The starting design is a nanobody set against a helix-turn-helix transcriptional regulator from Serratia. Every structure and binding outcome described here is computed, not measured.

Target: MTLISPGYPKGIIVKLYVYSRCSTLIIKAIACIAKAENVHCIDMGDVKNHDGSISSCHGEKDNDCMLIDMRVPDFEFFSSQHFFSMIYRCRIILMPDRFCLPLACCLKNYHANISVLPPFNSIEILKNNFQGIEWLPPGGMALSRSKVNVINDLLGEVSTTVSARKMGVSRKTVYSHRNVAFAKMGIKSKEDMLAKFFS

Starting binder: QVQLVETGGGLVQAGGSLRLSCAASGNISSIYAMGWFRQAPGKQRELVAAISRGGIIRYADSVKGRFTISRDNTKGSVYLQMNSLKPEDTAVYYCAAVASDSDGSLGRYWGRGTQVTVSS

Here is the predicted structure of the unmutated complex.
């Protein structure tokens, strides 16, 4: 199923829900920026603990925004169909690490109200552009949905044979998708991806 | 609140074997990966081996073919079988985990380390 988010009216943000497992220092920096903009900042913690609660931001909360910290250990969750469905119609600022940036760009392509922060200087960009993130990632950064699905299958212990059958493609195509996705992510292999969990 | 406890270090002659064990305990919600790092005197801590929740394994080039990592997901434990040990393997070995605690906080947790000394 392809998720295509409809466009939402964009009002001034007055409430920011922060879904992050970063240190309290980073959360406090975001809260300070929000306070300077007269925005009420709410620390929600790990996004995975709020299954279903993200959908409550849709429509009736024009002035609400979610900031979601995307870290590579959580890639499987963020690349899942469940997550794509959960964020449908939500206004979101994604704060990816370096390795999650191609996934964040994929989500932005499917969801009109997603903004993406760079994986470096994100706090400075947020400070200077809080009400309208204008940073543009490098061209060609986004993963296609097919490539996202291949990586999600890999992390979920789905064999290349099963992944190929699910997608209606050859195993060669699955490997090609994996290699292109890893190249965009700056990851050399599945083993290298595991090493990035510790970085 | 996540705690890692290493066992199995010690003194061994070159060519010998050791098996390290590490158990994670405390208020754990999820463990995403576990592994072993080592630090020799005057050197930077380096990855030796890691294993993900889904069974993806990485070894440092210097230990491939000699060391084997395994994991018991139900116990939150990780093991390192170290064969054909060399004096260059002498280091403090640290268990590491990437995990979320019961409050949902993602963290990188480290054990206190266990000494491995390989005599020539």

The binder's A33, F37, A50, A96, V98 and R108 surround target F198. In CDR2, I56 rests against target K190 and L194, while R53 and R58 form salt bridges with target E76 and D192, respectively. Binder Y32 and L106 both meet target R21. Each round edits the incumbent, the best binder so far.

## Round 1

What does V98I do to predicted target engagement?

Result: Probably much weaker engagement. In CDR3, V98 fits against target P73, F197 and F198. Isoleucine adds just one carbon, yet the variant cannot be placed reliably, suggesting that this hydrophobic spot has little spare room.

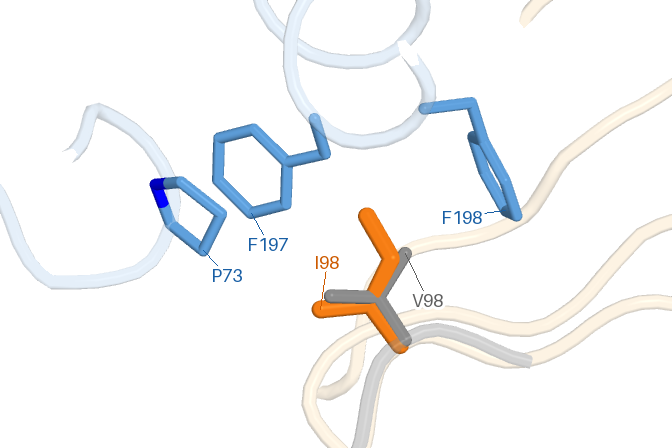
V98I is overlaid on the earlier pose beside target P73, F197 and F198, with the old side chain gray, the new orange and target residues blue. In every panel, a dashed line is a polar contact in that particular model; the description keeps to bonds found in a majority of the models.

## Round 2

Does D103W leave predicted binding intact?

Result: No, it severely impairs it. Binder D103 only grazes target N49. Replacing this small acid with a large aromatic leaves no dependable pose, for reasons that so faint a contact cannot explain.

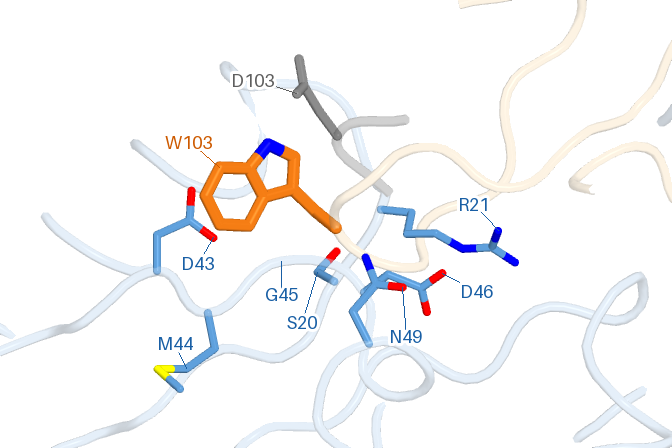
D103W is overlaid on the earlier pose near target R21, M44 and N49.

## Round 3

Up, down, or flat: modelled binding after G104R/G107N?

Result: Far down. Binder G104 skims target R21, D46 and N49, while G107 has no consistent partner. The variant's placement is uncertain. Losing two glycines may restrict how CDR3 bends, but neither edit can be blamed separately.

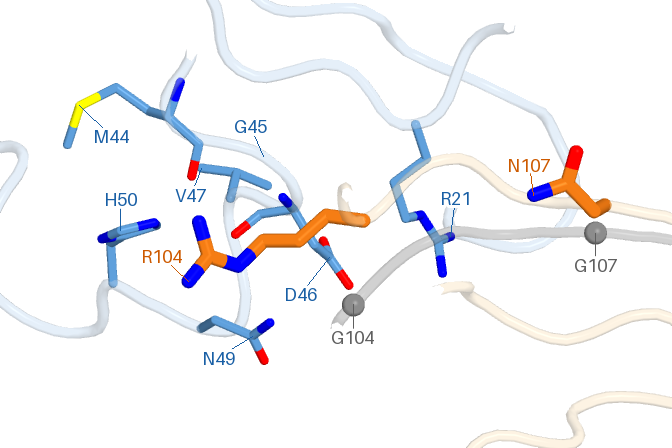
G104R/G107N is overlaid on the earlier pose near target R21, D46 and N49.

## Round 4

Is binding expected to survive G104R/S105L intact?

Result: No, it weakens greatly. Binder G104 and S105 both lie at the edge of target R21, and their replacements yield no convincing complex. An arginine near R21 might be repelled, though the paired edits leave that unproven. The starting design remains the incumbent.

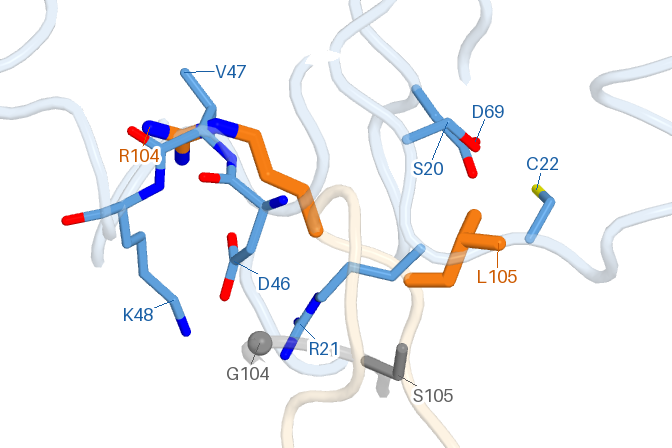
G104R/S105L is overlaid on the earlier pose near target R21, D46 and K48.

## Round 5

What consequence would you predict for target engagement from S100R/D103W?

Result: Probably stronger engagement, and both edits are carried forward. Where binder S100 only brushed target R21, R100 forms a salt bridge with target E76 and a hydrogen bond to the target's L155 backbone. Binder W103 lies against target H82.

The pose shifts. Binder G54 gains a backbone hydrogen bond to target E157, and binder S105 and L106 meet target F77 and F197, respectively. Binder Y32, R53 and L106 lose their respective links to target K48, E76 and R21. Since D103W alone fared badly, the arginine plausibly anchors an arrangement that accommodates tryptophan.

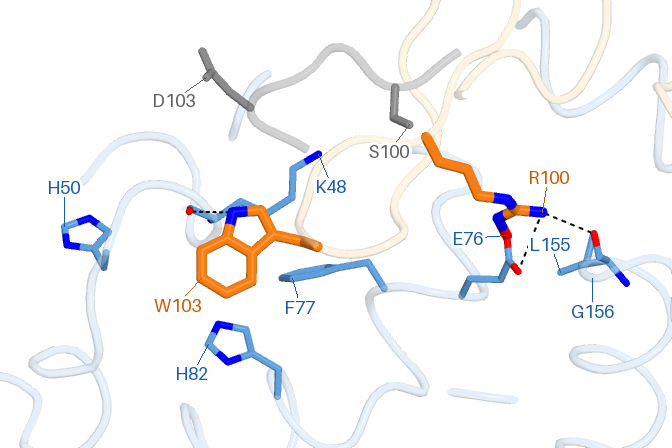
S100R/D103W appears near target E76, H82 and L155, with the old binder overlaid on the new pose.

## Round 6

Does G107N leave modelled binding intact?

Result: Yes, and it improves it, so N107 joins the incumbent. Unlike glycine, the asparagine just reaches target R21 and K48. Binder Y32 also gains packing with target L155, and binder W103 with target M86. The benefit may come more from settling the loop than from direct contact.

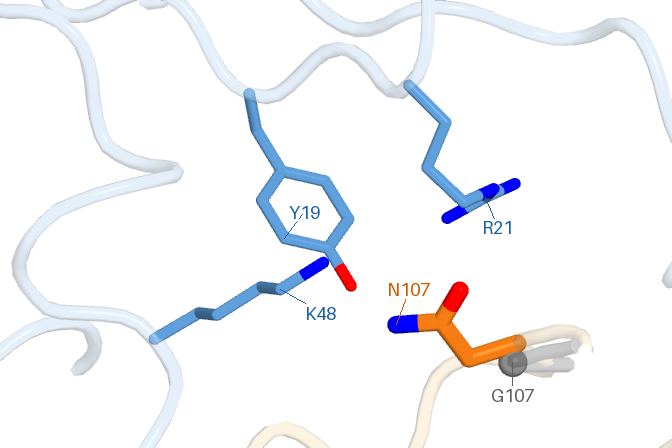
G107N appears near target Y19, R21 and K48.

## Round 7

Up, down, or flat: predicted binding after G104R?

Result: Down. Binder G104 grazes target F77, whereas the arginine leans on target E76. Despite some gains elsewhere, binder R100 loses a salt bridge with target D74, and binder W103 leaves target Y19 and I54. The long side chain seems to disturb its neighbors' more useful contacts.

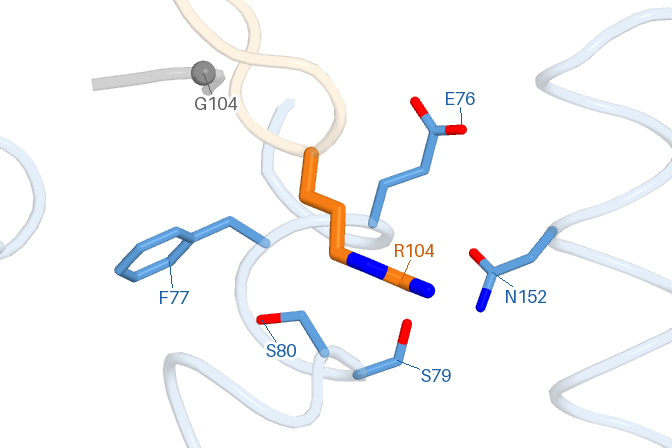
G104R appears beside target E76 and F77.

## Round 8

Does computed binding survive R100S/S105E intact?

Result: No, it weakens sharply. Binder R100 pairs with target D74 and E76, and binder S105 sits against target Y19 and F77. No trustworthy pose emerges for the variant. Removing a positive charge and adding a negative one probably suits this acidic, aromatic patch poorly.

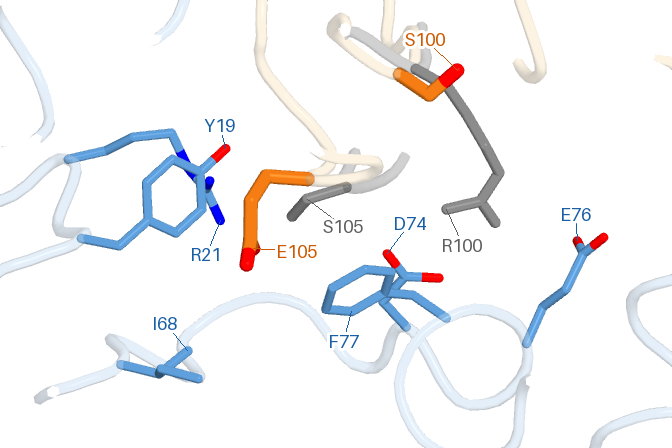
R100S/S105E is overlaid on the earlier pose near target Y19, D74, E76 and F77.

## Round 9

How should A97I/R108L affect predicted target engagement?

Result: Probably much weaker engagement. Binder A97 lightly contacts target F198, while binder R108 packs against that ring and hydrogen-bonds to the target backbone at F197 and S199. The variant has no reliable placement, so crowding at 97 cannot be separated from the change at 108.

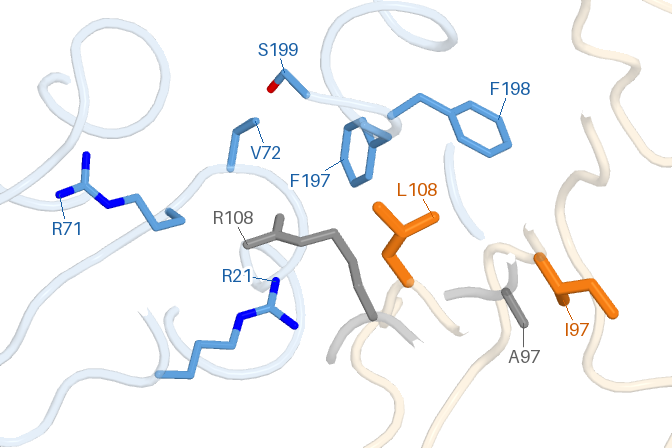
A97I/R108L appears near target F197, F198 and S199.

## Round 10

Does S105L/R108L leave predicted binding intact?

Result: Yes, and it improves it greatly, making this the incumbent. Binder L105 keeps serine's partners, target Y19 and F77, but offers their rings more hydrophobic surface. Binder L108 gives up arginine's hydrogen bonds and stays against target F198.

Binder D101 now packs against target Y19, and binder S102 and W103 hydrogen-bond to target H50 and the M44 backbone, respectively. W103 leaves target F77 and M86, and binder L106 loses its backbone hydrogen bond to target D74. Neither leucine earns sole credit, but A97I now looks the likelier problem in round 9.

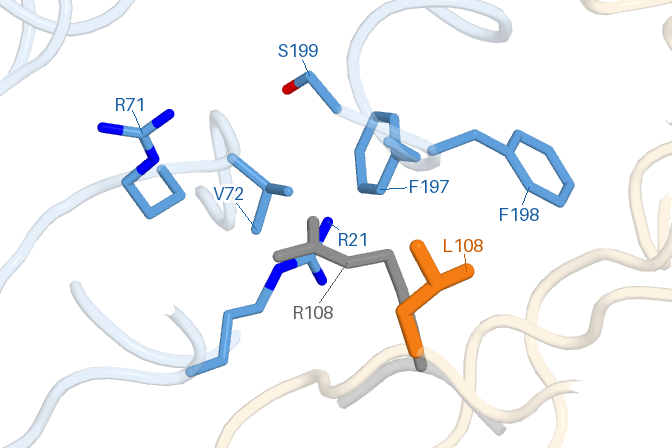
R108L appears near target R71, F197 and F198.

## Round 11

Up, down, or flat: expected binding after G35L/L108V?

Result: Far down. Binder G35, in CDR1, just reaches target F198, and binder L108 rests on it. The variant cannot be positioned with confidence. Leucine at 35 may crowd the ring, the shorter valine may cover it poorly, or both.

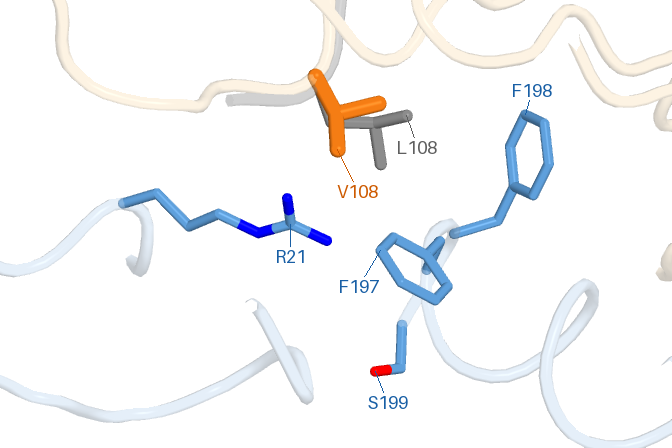
L108V is overlaid on the earlier pose near target F197 and F198.

## Round 12

Does modelled binding survive L108A intact?

Result: No, it weakens. Alanine scarcely reaches target F198, suggesting that leucine's length matters. Binder L47 also loses its packing with target A195, and binder G54 and S102 lose their hydrogen bonds to target E157 and H50.

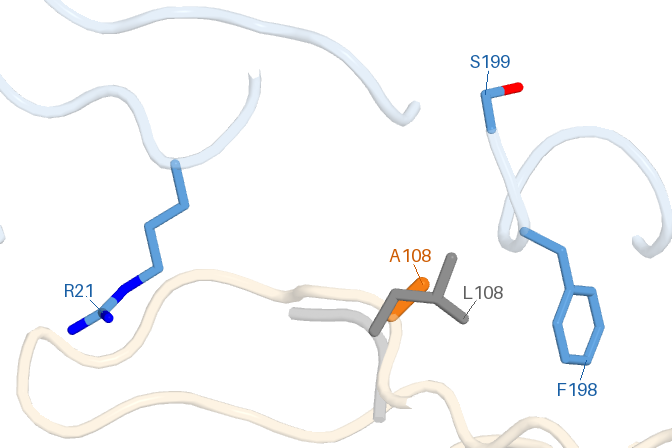
L108A appears near target R21, F198 and S199.

## Round 13

What would you predict for target engagement after L108Y?

Result: Probably much weaker engagement. Tyrosine retains target F198, adds target V72 and F197, and hydrogen-bonds to the F197 backbone, while binder W103 loses target I54. These contacts do not readily explain so large a drop, though a rigid, polar-tipped ring may fit less comfortably than leucine.

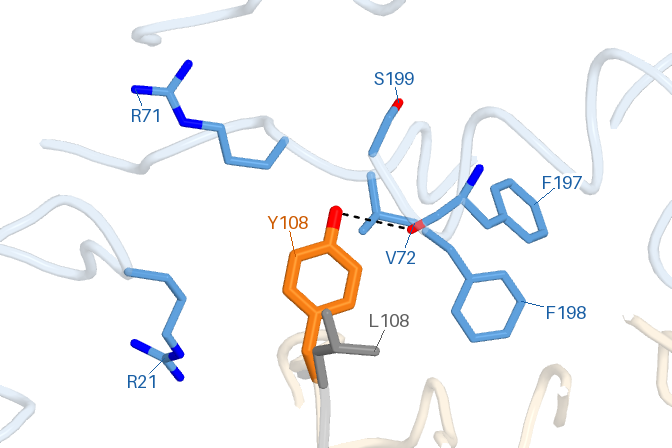
L108Y appears beside target V72, F197 and F198.

## Round 14

Does S52V leave computed binding intact?

Result: No, it impairs it badly. In CDR2, S52 sits against target L194, whereas valine only skims target E191 and L194. Binder L47 loses target A195, and binder L106 loses its backbone hydrogen bond to target R21. A branched side chain may keep this face from seating closely.

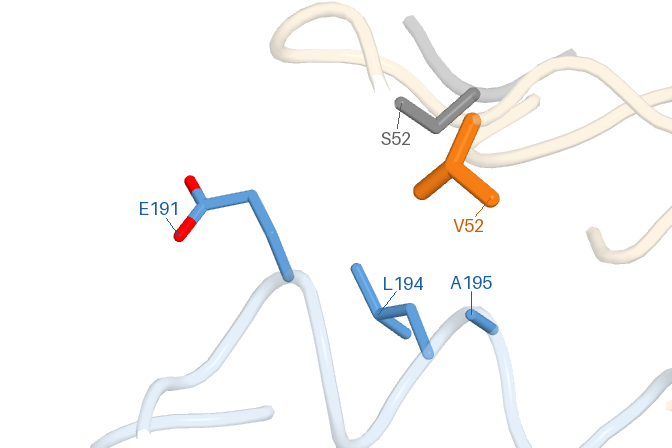
S52V appears near target E191, L194 and A195.

## Round 15

Up, down, or flat: predicted binding after Y32L/R100H?

Result: Far down. Binder Y32 lies against target L155 and F197, and binder R100 bridges target D74 and E76. The variant finds no dependable pose. Leucine lacks tyrosine's broad ring, and histidine is shorter than arginine and mostly uncharged, so either could contribute.

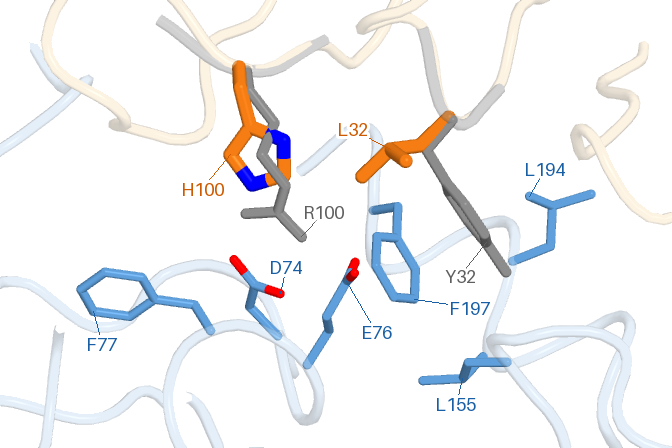
Y32L/R100H is overlaid on the earlier pose near target D74, E76, L155 and F197.

## Round 16

Is binding expected to survive D101S/W103D intact?

Result: No, it weakens greatly. Binder D101 hydrogen-bonds to target Y19, and binder W103 nestles among target Y19, M44, V47, H50, S53, I54 and C57. Neither replacement holds a lasting contact, and new links elsewhere to target E157 and K48 do not compensate. Emptying the largely hydrophobic tryptophan pocket is a likely cost, although the edits are not separated.

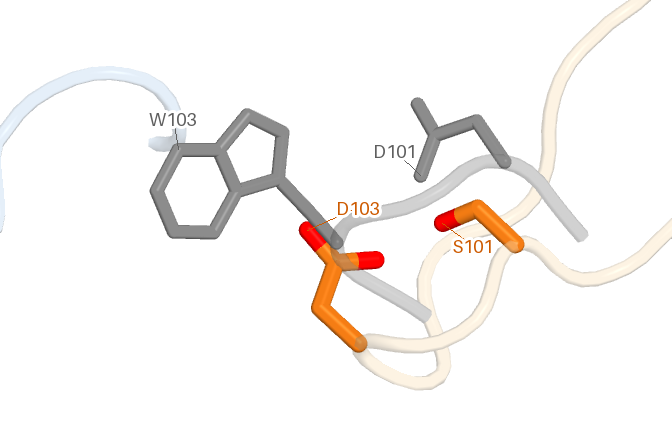
D101S/W103D appears with no target residue close enough to draw.

## Round 17

What happens to predicted target engagement with R100Y/W103H?

Result: Probably much weaker engagement. Tyrosine cannot reproduce arginine's salt bridges to target D74 and E76, and histidine offers less hydrophobic surface than tryptophan to target M44 and I54. With no reliable pose for the variant, both explanations remain inferences.

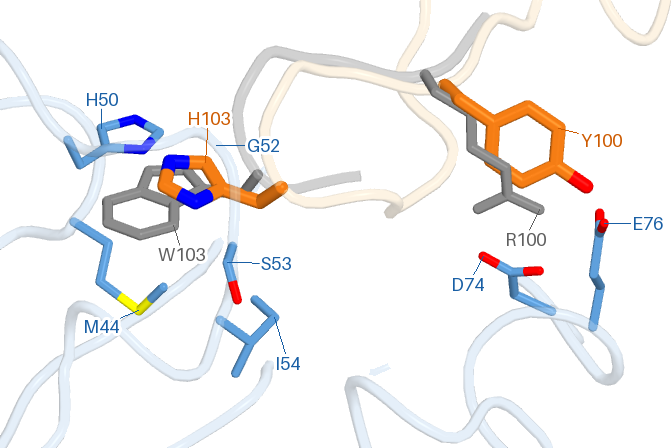
R100Y/W103H is overlaid on the earlier pose near target M44, I54, D74 and E76.

## Round 18

Does A96I leave modelled binding intact?

Result: Yes, essentially untouched, and the incumbent keeps A96. Both side chains meet target F198. Binder L47 gains contact with that ring and binder L108 with target R21, while binder G54 loses its hydrogen bond to target E157. The changes appear to balance.

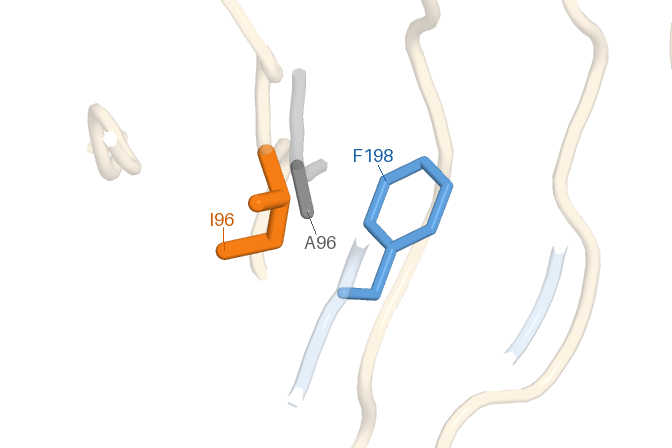
A96I appears beside target F198.

## What the predictions favor

The best design overall comes from round 10. It carries S100R/D103W/S105L/G107N/R108L, all in CDR3, has a confidently modelled interface, and is predicted to bind far better than the start.

Final binder: QVQLVETGGGLVQAGGSLRLSCAASGNISSIYAMGWFRQAPGKQRELVAAISRGGIIRYADSVKGRFTISRDNTKGSVYLQMNSLKPEDTAVYYCAAVARDSWGLLNLYWGRGTQVTVSS

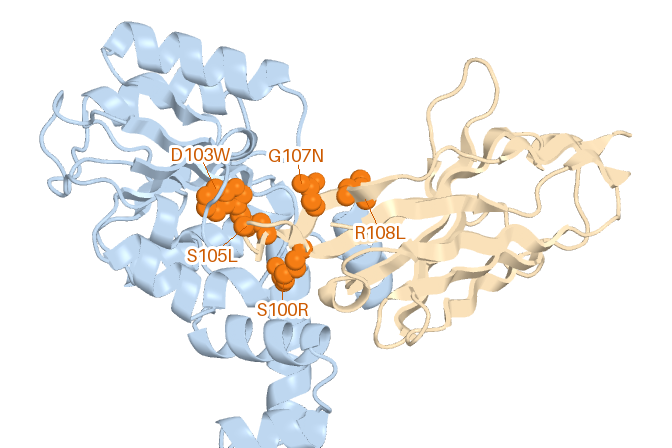
The final complex shows the target in pale blue, the binder in pale orange and the side chains that differ from the start as orange spheres.

The predictions favor a close hydrophobic fit around target F197 and F198, supplied by binder Y32, A33, F37, A50, A96, V98, L106 and L108. Leucine at 108 beats both alanine and tyrosine. Isoleucine is tolerated at 96 but fares badly at 98 in the starting design. In CDR2, serine at 52 suits target L194 better than valine does, while binder R58 keeps its salt bridge to target D192.

In CDR3, they favor a long, positive side chain at 100 for target D74 and E76, combined with a large aromatic at 103 for the pocket around target M44 and I54. Leucine at 105 faces target Y19 and F77, and asparagine beats glycine at 107. Support for 100, 103 and 105 comes from paired edits, so they are best treated as a set.

The predictions disfavor arginine at binder position 104, and combinations that remove the charge at 100, shrink 103, put an acid at 105, or add bulk at 35 or 97.